# Tuning a minibinder against enoyl-(acyl carrier protein) reductase

The target was bacterial enoyl-(acyl carrier protein) reductase.

Target sequence: MDAVTAELGTPAILINNAAHSTRDGYLNLAAKTLDDHYAVNMRATFLLSVEFARRFRKSKNTNGRIINLTSGQGLGPMPGELAYAATKGAISAFTLSISAELAPLGITVNAVNPGPTDTGWMNEEIRQELLPKFPLGRIGIPDDAARLVAFLVSEEAQWITGQILNSEGGFLRS

Starting binder: MSEKFTEPVWTPDKNGNPYVLLLEVDEDGEIKVLAAEDLETDESVEVDLEDFNFSIVDDKGRIYEKVKKNGKFVLKRIY

Backbone model:
Amino acid sequence: MDAVTAELGTPAILINNAAHSTRDGYLNLAAKTLDDHYAVNMRATFLLSVEFARRFRKSKNTNGRIINLTSGQGLGPMPGELAYAATKGAISAFTLSISAELAPLGITVNAVNPGPTDTGWMNEEIRQELLPKFPLGRIGIPDDAARLVAFLVSEEAQWITGQILNSEGGFLRS
Amino acid sequence: MSEKFTEPVWTPDKNGNPYVLLLEVDEDGEIKVLAAEDLETDESVEVDLEDFNFSIVDDKGRIYEKVKKNGKFVLKRIY
Repeated sequence: MDAVTAELGTPAILINNAAHSTRDGYLNLAAKTLDDHYAVNMRATFLLSVEFARRFRKSKNTNGRIINLTSGQGLGPMPGELAYAATKGAISAFTLSISAELAPLGITVNAVNPGPTDTGWMNEEIRQELLPKFPLGRIGIPDDAARLVAFLVSEEAQWITGQILNSEGGFLRS
Repeated sequence: MSEKFTEPVWTPDKNGNPYVLLLEVDEDGEIKVLAAEDLETDESVEVDLEDFNFSIVDDKGRIYEKVKKNGKFVLKRIY
């Protein structure tokens, strides 16, 4: 172990935001599309999570947090995003199962669906299409999800693990 | 202007291979890699930031991703 890595120790918080996403559909879905989504979204998330836990276990840390960013893939169909939705579903299942294994270490594991959020990608046409779908009356902004993430990594959230939390302003899918 | 700081980041490369990177973030927000470890082999390796897409979180729950801007790698808030 070199001197630089020895000084840093193991971080107490892991955020998995693996975001490989390309459009598809049953006419065009190919093995490479599946493999690319699997490698980045699913395999990497699983491997980072277990390696984090193994190193956390050997550290002086007593409170750990894993947050997995997901989407609304379990709340309604996502046509044209078959590979993406499948890998985010796998992350949700992994969150539930690994949370039970890591709880004895003091690590909570939760997933956050931030919903449609305007991070600078929405033009006016998209905003007008989406706005009526938010019962809370506005488009999501980055701070909406950030507040939930900040709470989940705090000490106050120590009783919350294995959860899939939707921070999406009540976004309507039909 | 912020001071220069270092930040460990656990991230896949573009092929899904898991790493931990020690990043240096300067006062202008530019990032570079000070050290990297391949998490499957536990070996120190040399890496190119071009091969990584990652996020980091701050103490307010804000999430930033690496982007390339004017030939430099910087952090951009996404949540």

All structures and binding changes described here were computed, and none was confirmed by measurement.

## Around target Leu48 and Glu51

Trial 1 combined Trp10Met and Ile56Val. Trp10, on the binder's first strand, lay against target Pro11, Leu14, Leu48, Glu51, Phe52 and Arg55, while Ile56 on strand 5 had no lasting contact. The variant's predicted affinity was maintained, so the baseline (the best design so far) stayed unchanged. Met10 kept all those partners except Leu14 and Arg55, suggesting that a flexible nonpolar side chain could cover the core of this patch.

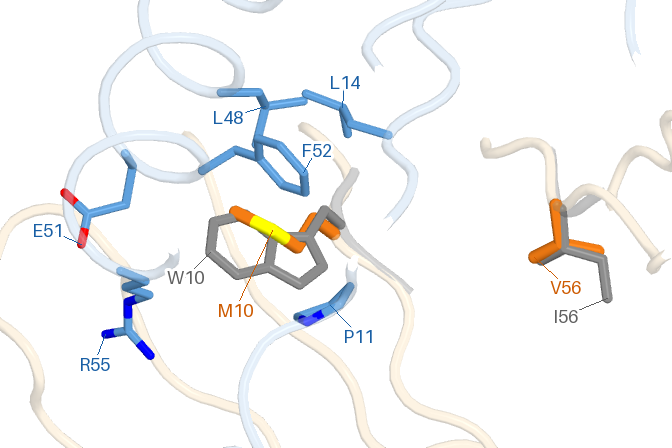
Trp10Met and Ile56Val, with old side chains gray, new ones orange, and target residues, including Leu48, Glu51 and Phe52, blue. The close-ups each come from a single predicted structure, whose polar contacts are dashed; the text goes by what most predictions agree on, which may be fewer bonds.

Trial 2 paired Thr11Val on strand 1 with Leu39Ile in a loop. Thr11 grazed target Leu48, and Leu39 rested on target Glu51. The takeaway was that modelled binding held steady, and neither mutation was kept. Both new residues reproduced the old contacts, as might be expected from swaps of similar size.

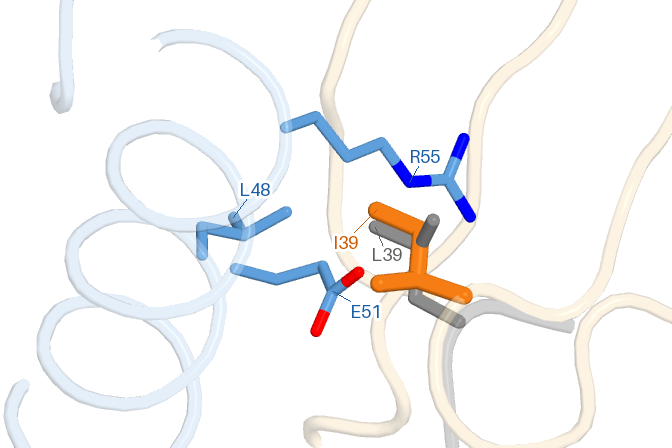
Leu39Ile beside target Leu48, Glu51 and Arg55.

Trial 3 revisited that loop with Leu39Lys and added Tyr19Trp on strand 2, where the tyrosine only brushed target Leu48. This interface was predicted to bind worse, and the pair was dropped. Trp19 remained peripheral, while Lys39 still touched target Glu51 but brought a positive charge near target Arg55. Repulsion was a plausible cause, though the mutations were not tested separately.

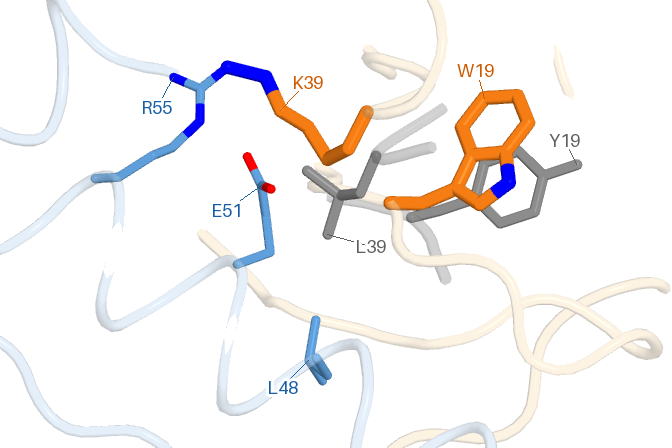
Leu39Lys and Tyr19Trp with target Leu48, Glu51 and Arg55.

## Around target Arg43 and Asn17

Trial 4 made Lys14Leu and Gly16Pro. Loop residue Lys14 skimmed target Val40, and Gly16 on strand 2 formed a backbone hydrogen bond to target Arg43. When it came to computed binding, things got worse, so the baseline stood. Leu14 reached Arg43, but the binder shifted, and its residues 15 and 16 both lost their hydrogen bonds to that arginine. Proline's rigid ring may have distorted the local backbone.

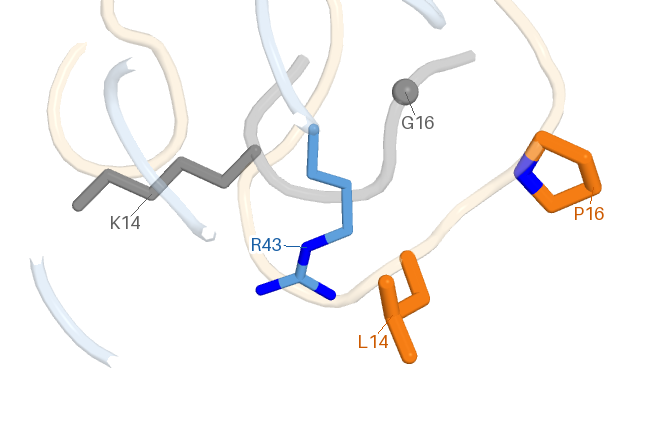
Gly16Pro and Lys14Leu near target Arg43, with the old binder laid onto the new pose.

Trial 5 introduced Ser55Thr on strand 5 and Arg77Phe on strand 7. Binder Ser55 hydrogen-bonded to target Asn17, and Arg77 formed a salt bridge with target Asp143. The pair rendered the binder less potent in the prediction and was discarded. Thr55 merely leaned on Asn17, and Phe77 on target Pro142 and Asp143. Losing the polar pairings may have hurt, although binder Arg62 picked up a salt bridge to Asp143.

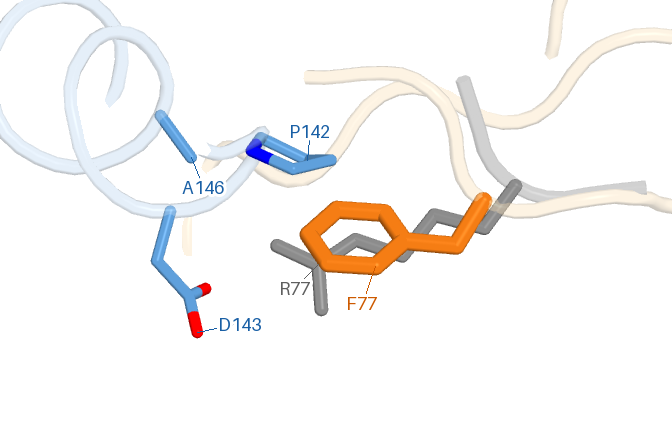
Arg77Phe with target Pro142, Asp143 and Ala146.

Trial 6 tried Thr6Glu on strand 1 and Lys14Arg in the loop, where the old residues made glancing contact with target Leu8 and Val40, respectively. Predicted affinity stayed at baseline, and neither was adopted. Glu6 had no stable partner and Arg14 still only skimmed Val40, so both probably sat too far out to matter.

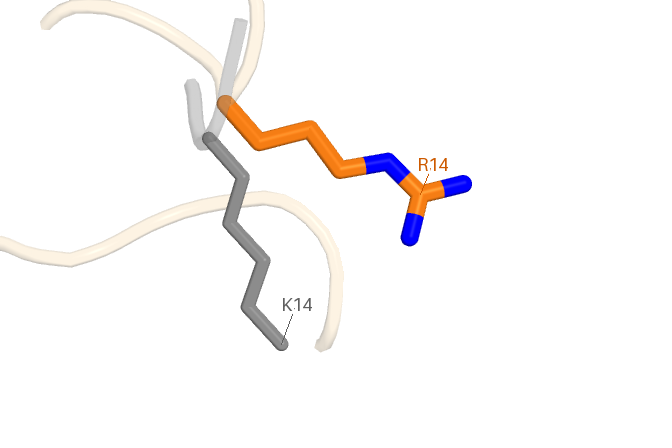
Lys14Arg, with no target residue close enough to be drawn.

Trial 7 made Ser55Ile alone, removing the hydroxyl that bonded to target Asn17. Predicted affinity increased, and this variant became the baseline. Ile55 settled against target Ile15 as well as Asn17. Elsewhere, binder Pro12, Val57 and Ile63 gained contact with target Leu48, Ile13 and Ala146, respectively. The added nonpolar packing apparently outweighed the loss of polar links, including the salt bridge from binder Arg77.

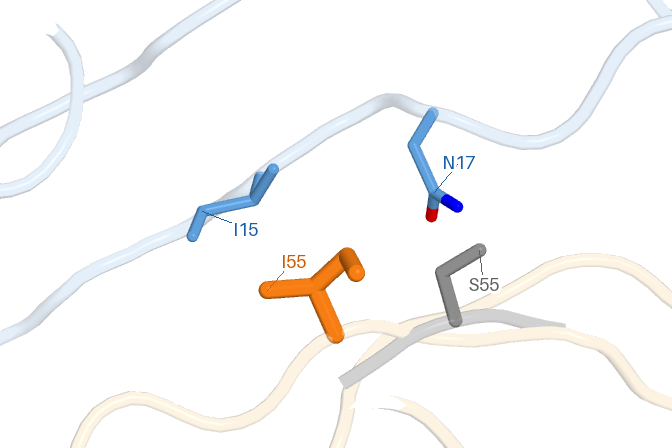
Ser55Ile beside target Ile15 and Asn17.

## The charged patch at target Arg55

Trial 8 combined two loop mutations, Leu39Arg and Asp59Ser. In the new baseline, Leu39 lightly touched target Leu48, Glu51 and Arg55, and Asp59 had no persistent contact. The takeaway here was that predicted binding deteriorated sharply, and both were rejected. The binder could not be placed reliably, leaving no contacts to interpret. Repulsion from target Arg55 would fit the earlier lysine result, but remained a guess.

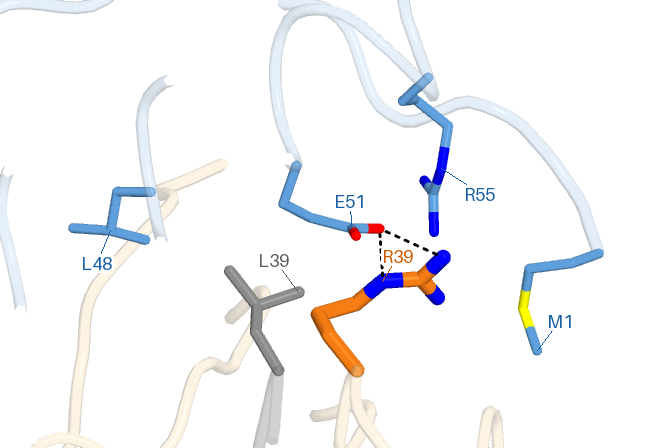
Leu39Arg with target Leu48, Glu51 and Arg55.

Trial 9 made Glu37Lys and Ile55Asp. Glu37 on strand 3 formed a salt bridge with target Arg55, while binder Ile55 covered target Ile15 and Asn17. The modelled interface bound far worse, so the baseline held. Lys37 now faced a like charge, Asp55 hydrogen-bonded to Asn17 but let go of Ile15, and the binder shifted. Either the charge reversal or the lost nonpolar packing could have been responsible.

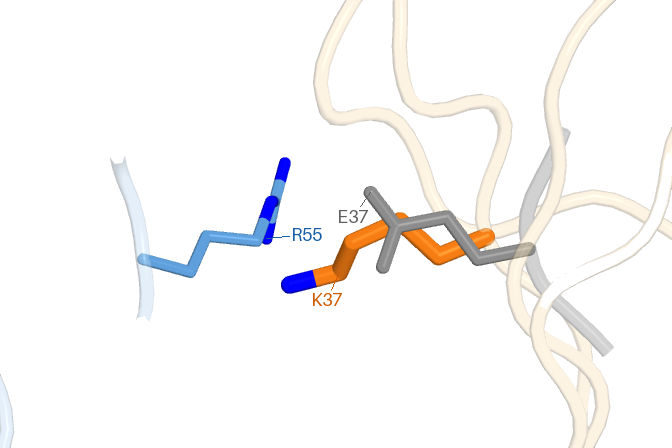
Glu37Lys beside target Arg55.

## The target helix from Ala39 to Ala44

Trial 10 tested Gly16His alone, where the glycine lay just within reach of target Ala39, Val40, Arg43 and Ala44. As for predicted binding, it got much worse, and glycine stayed. No trustworthy arrangement of the complex emerged. There may have been no room for a side chain against this helix, or the backbone may have needed glycine's flexibility.

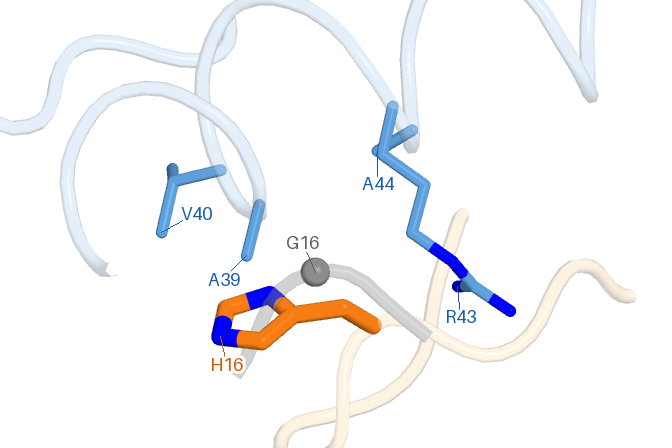
Gly16His with target Ala39, Val40, Arg43 and Ala44.

Trial 11 put Gly16Asp at the same spot and added Tyr79Ser on strand 7, where the tyrosine lay across target Ala146, Arg147 and Ala150. These left the binder far less potent in the model and were not kept. Again the binder's placement was uncertain. The result fitted a need for glycine, though removing the aromatic ring could also have contributed.

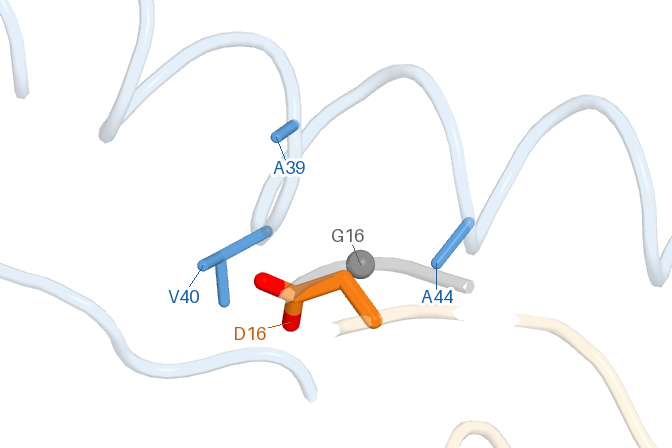
Gly16Asp with target Ala39, Val40 and Ala44.

## Target Ile15 and the flanking helices

Trial 12 paired Glu37Leu with Tyr79Ile, changing the partner of target Arg55 and the ring on the target's Ala146 helix. Together they lowered predicted affinity, and the baseline was retained. Leu37 only grazed Arg55, and in a shifted complex Ile79 met target Leu69, Pro114, Ala145 and Ala146. These contacts apparently did not make up for the lost salt bridge and ring packing.

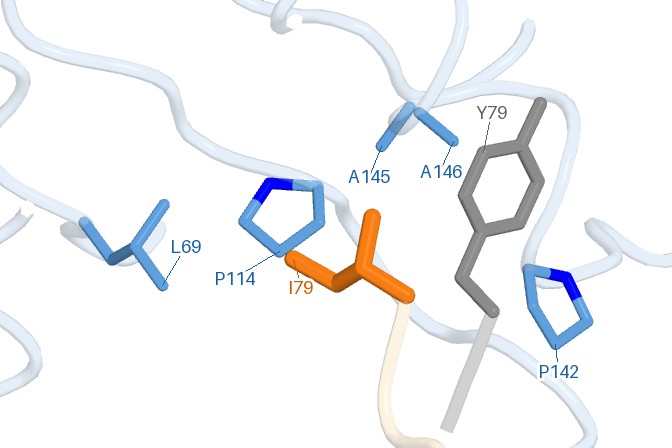
Tyr79Ile with target Leu69, Pro114, Ala145 and Ala146, the old binder laid onto the new pose.

Trial 13 made Ile55Val and Ile78Tyr. Ile55 touched target Ile15 and Asn17, and Ile78 on strand 7 sat against target Pro142 and Ala146. Computed affinity decreased greatly, so both isoleucines stayed. Val55 kept its partners, but Tyr78 made only marginal contacts, and the extra packing seen at other binder positions in trial 7 disappeared. A poorly fitting tyrosine, a shorter valine or both may have loosened the interface.

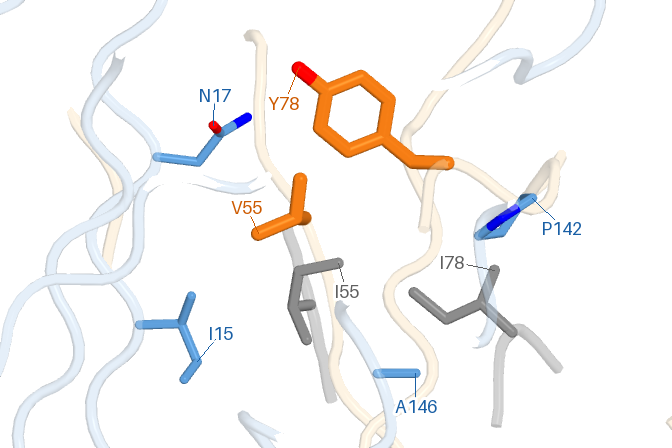
Ile55Val and Ile78Tyr with target Ile15, Asn17, Pro142 and Ala146.

Trial 14 combined Val57Trp and Ile78Val. Val57 on strand 5 rested on target Ile13 and Ile15, and Ile78 on target Pro142 and Ala146. The upshot was a steep deterioration in predicted binding, and neither was carried forward. Trp57 retained only Ile15, Val78 lost steady contact, and binder Ile55 came off Ile15. Tryptophan was possibly too bulky and valine too short, but their effects could not be separated.

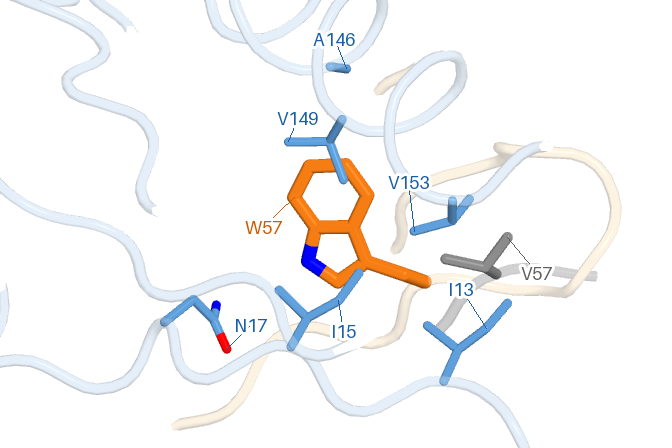
Val57Trp with target residues including Ile13, Ile15 and Val149.

Trial 15 combined Trp10Met and Ile63Val. Trp10 contacted target Leu14, Leu48, Glu51, Phe52 and Arg55, while Ile63 on strand 6 met target Ala146, Val149 and Ala150. The interface was predicted to bind better, and both mutations joined the baseline. Met10 gave up Leu14 and Arg55 but gained target Pro11, Val63 kept both alanines, and binder Val20 reached target Leu8. Smaller side chains may have eased the fit, though the contacts did not clearly explain the gain. Trp10Met had been part of a neutral pair on a different baseline in trial 1, and neither mutation could be credited alone.

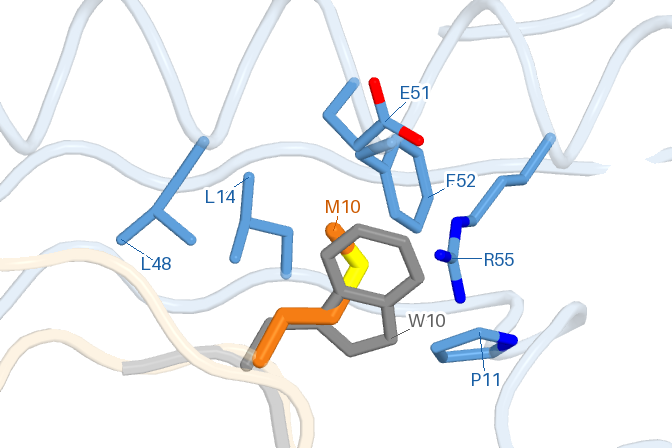
Trp10Met with target Pro11, Leu14, Leu48, Glu51, Phe52 and Arg55.

## The interface as a whole

The best design carried Trp10Met, Ser55Ile and Ile63Val, and was predicted to bind far better than the starting binder.

Final binder: MSEKFTEPVMTPDKNGNPYVLLLEVDEDGEIKVLAAEDLETDESVEVDLEDFNFIIVDDKGRVYEKVKKNGKFVLKRIY

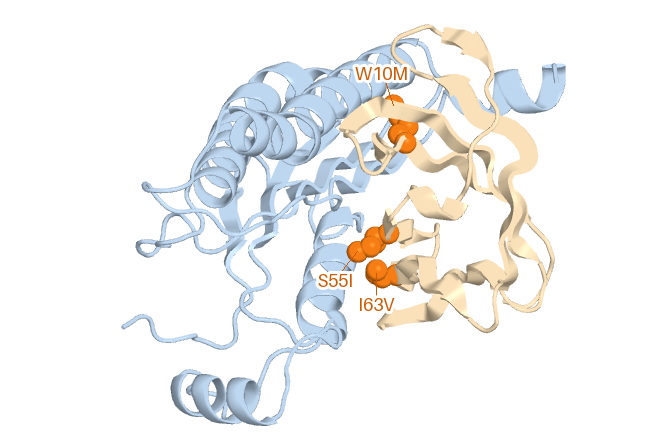
The final complex, with the target pale blue, the binder pale orange and the side chains that differ from the start as orange spheres.

The predictions favored a largely nonpolar interface with medium-sized side chains at its core. The clearest gain came from isoleucine at binder position 55, against target Ile15 and Asn17. Beside it, Val57 covered target Ile13 and Ile15, while Val63, Ile78 and Tyr79 held the target helix around Ala146. Methionine or tryptophan at position 10 served the target's Leu48 and Phe52 patch, supported by binder Pro12 and Pro18.

The favored designs also kept glycine at 16, glutamate at 37 opposite target Arg55, and leucine at 39, where isoleucine was tolerated. The predictions argued most directly against replacing Gly16. On the weaker evidence of paired mutations, they also disfavored positive charge at 37 or 39, aspartate at 55, a bulky ring at 57, and replacing Ile78 or Tyr79.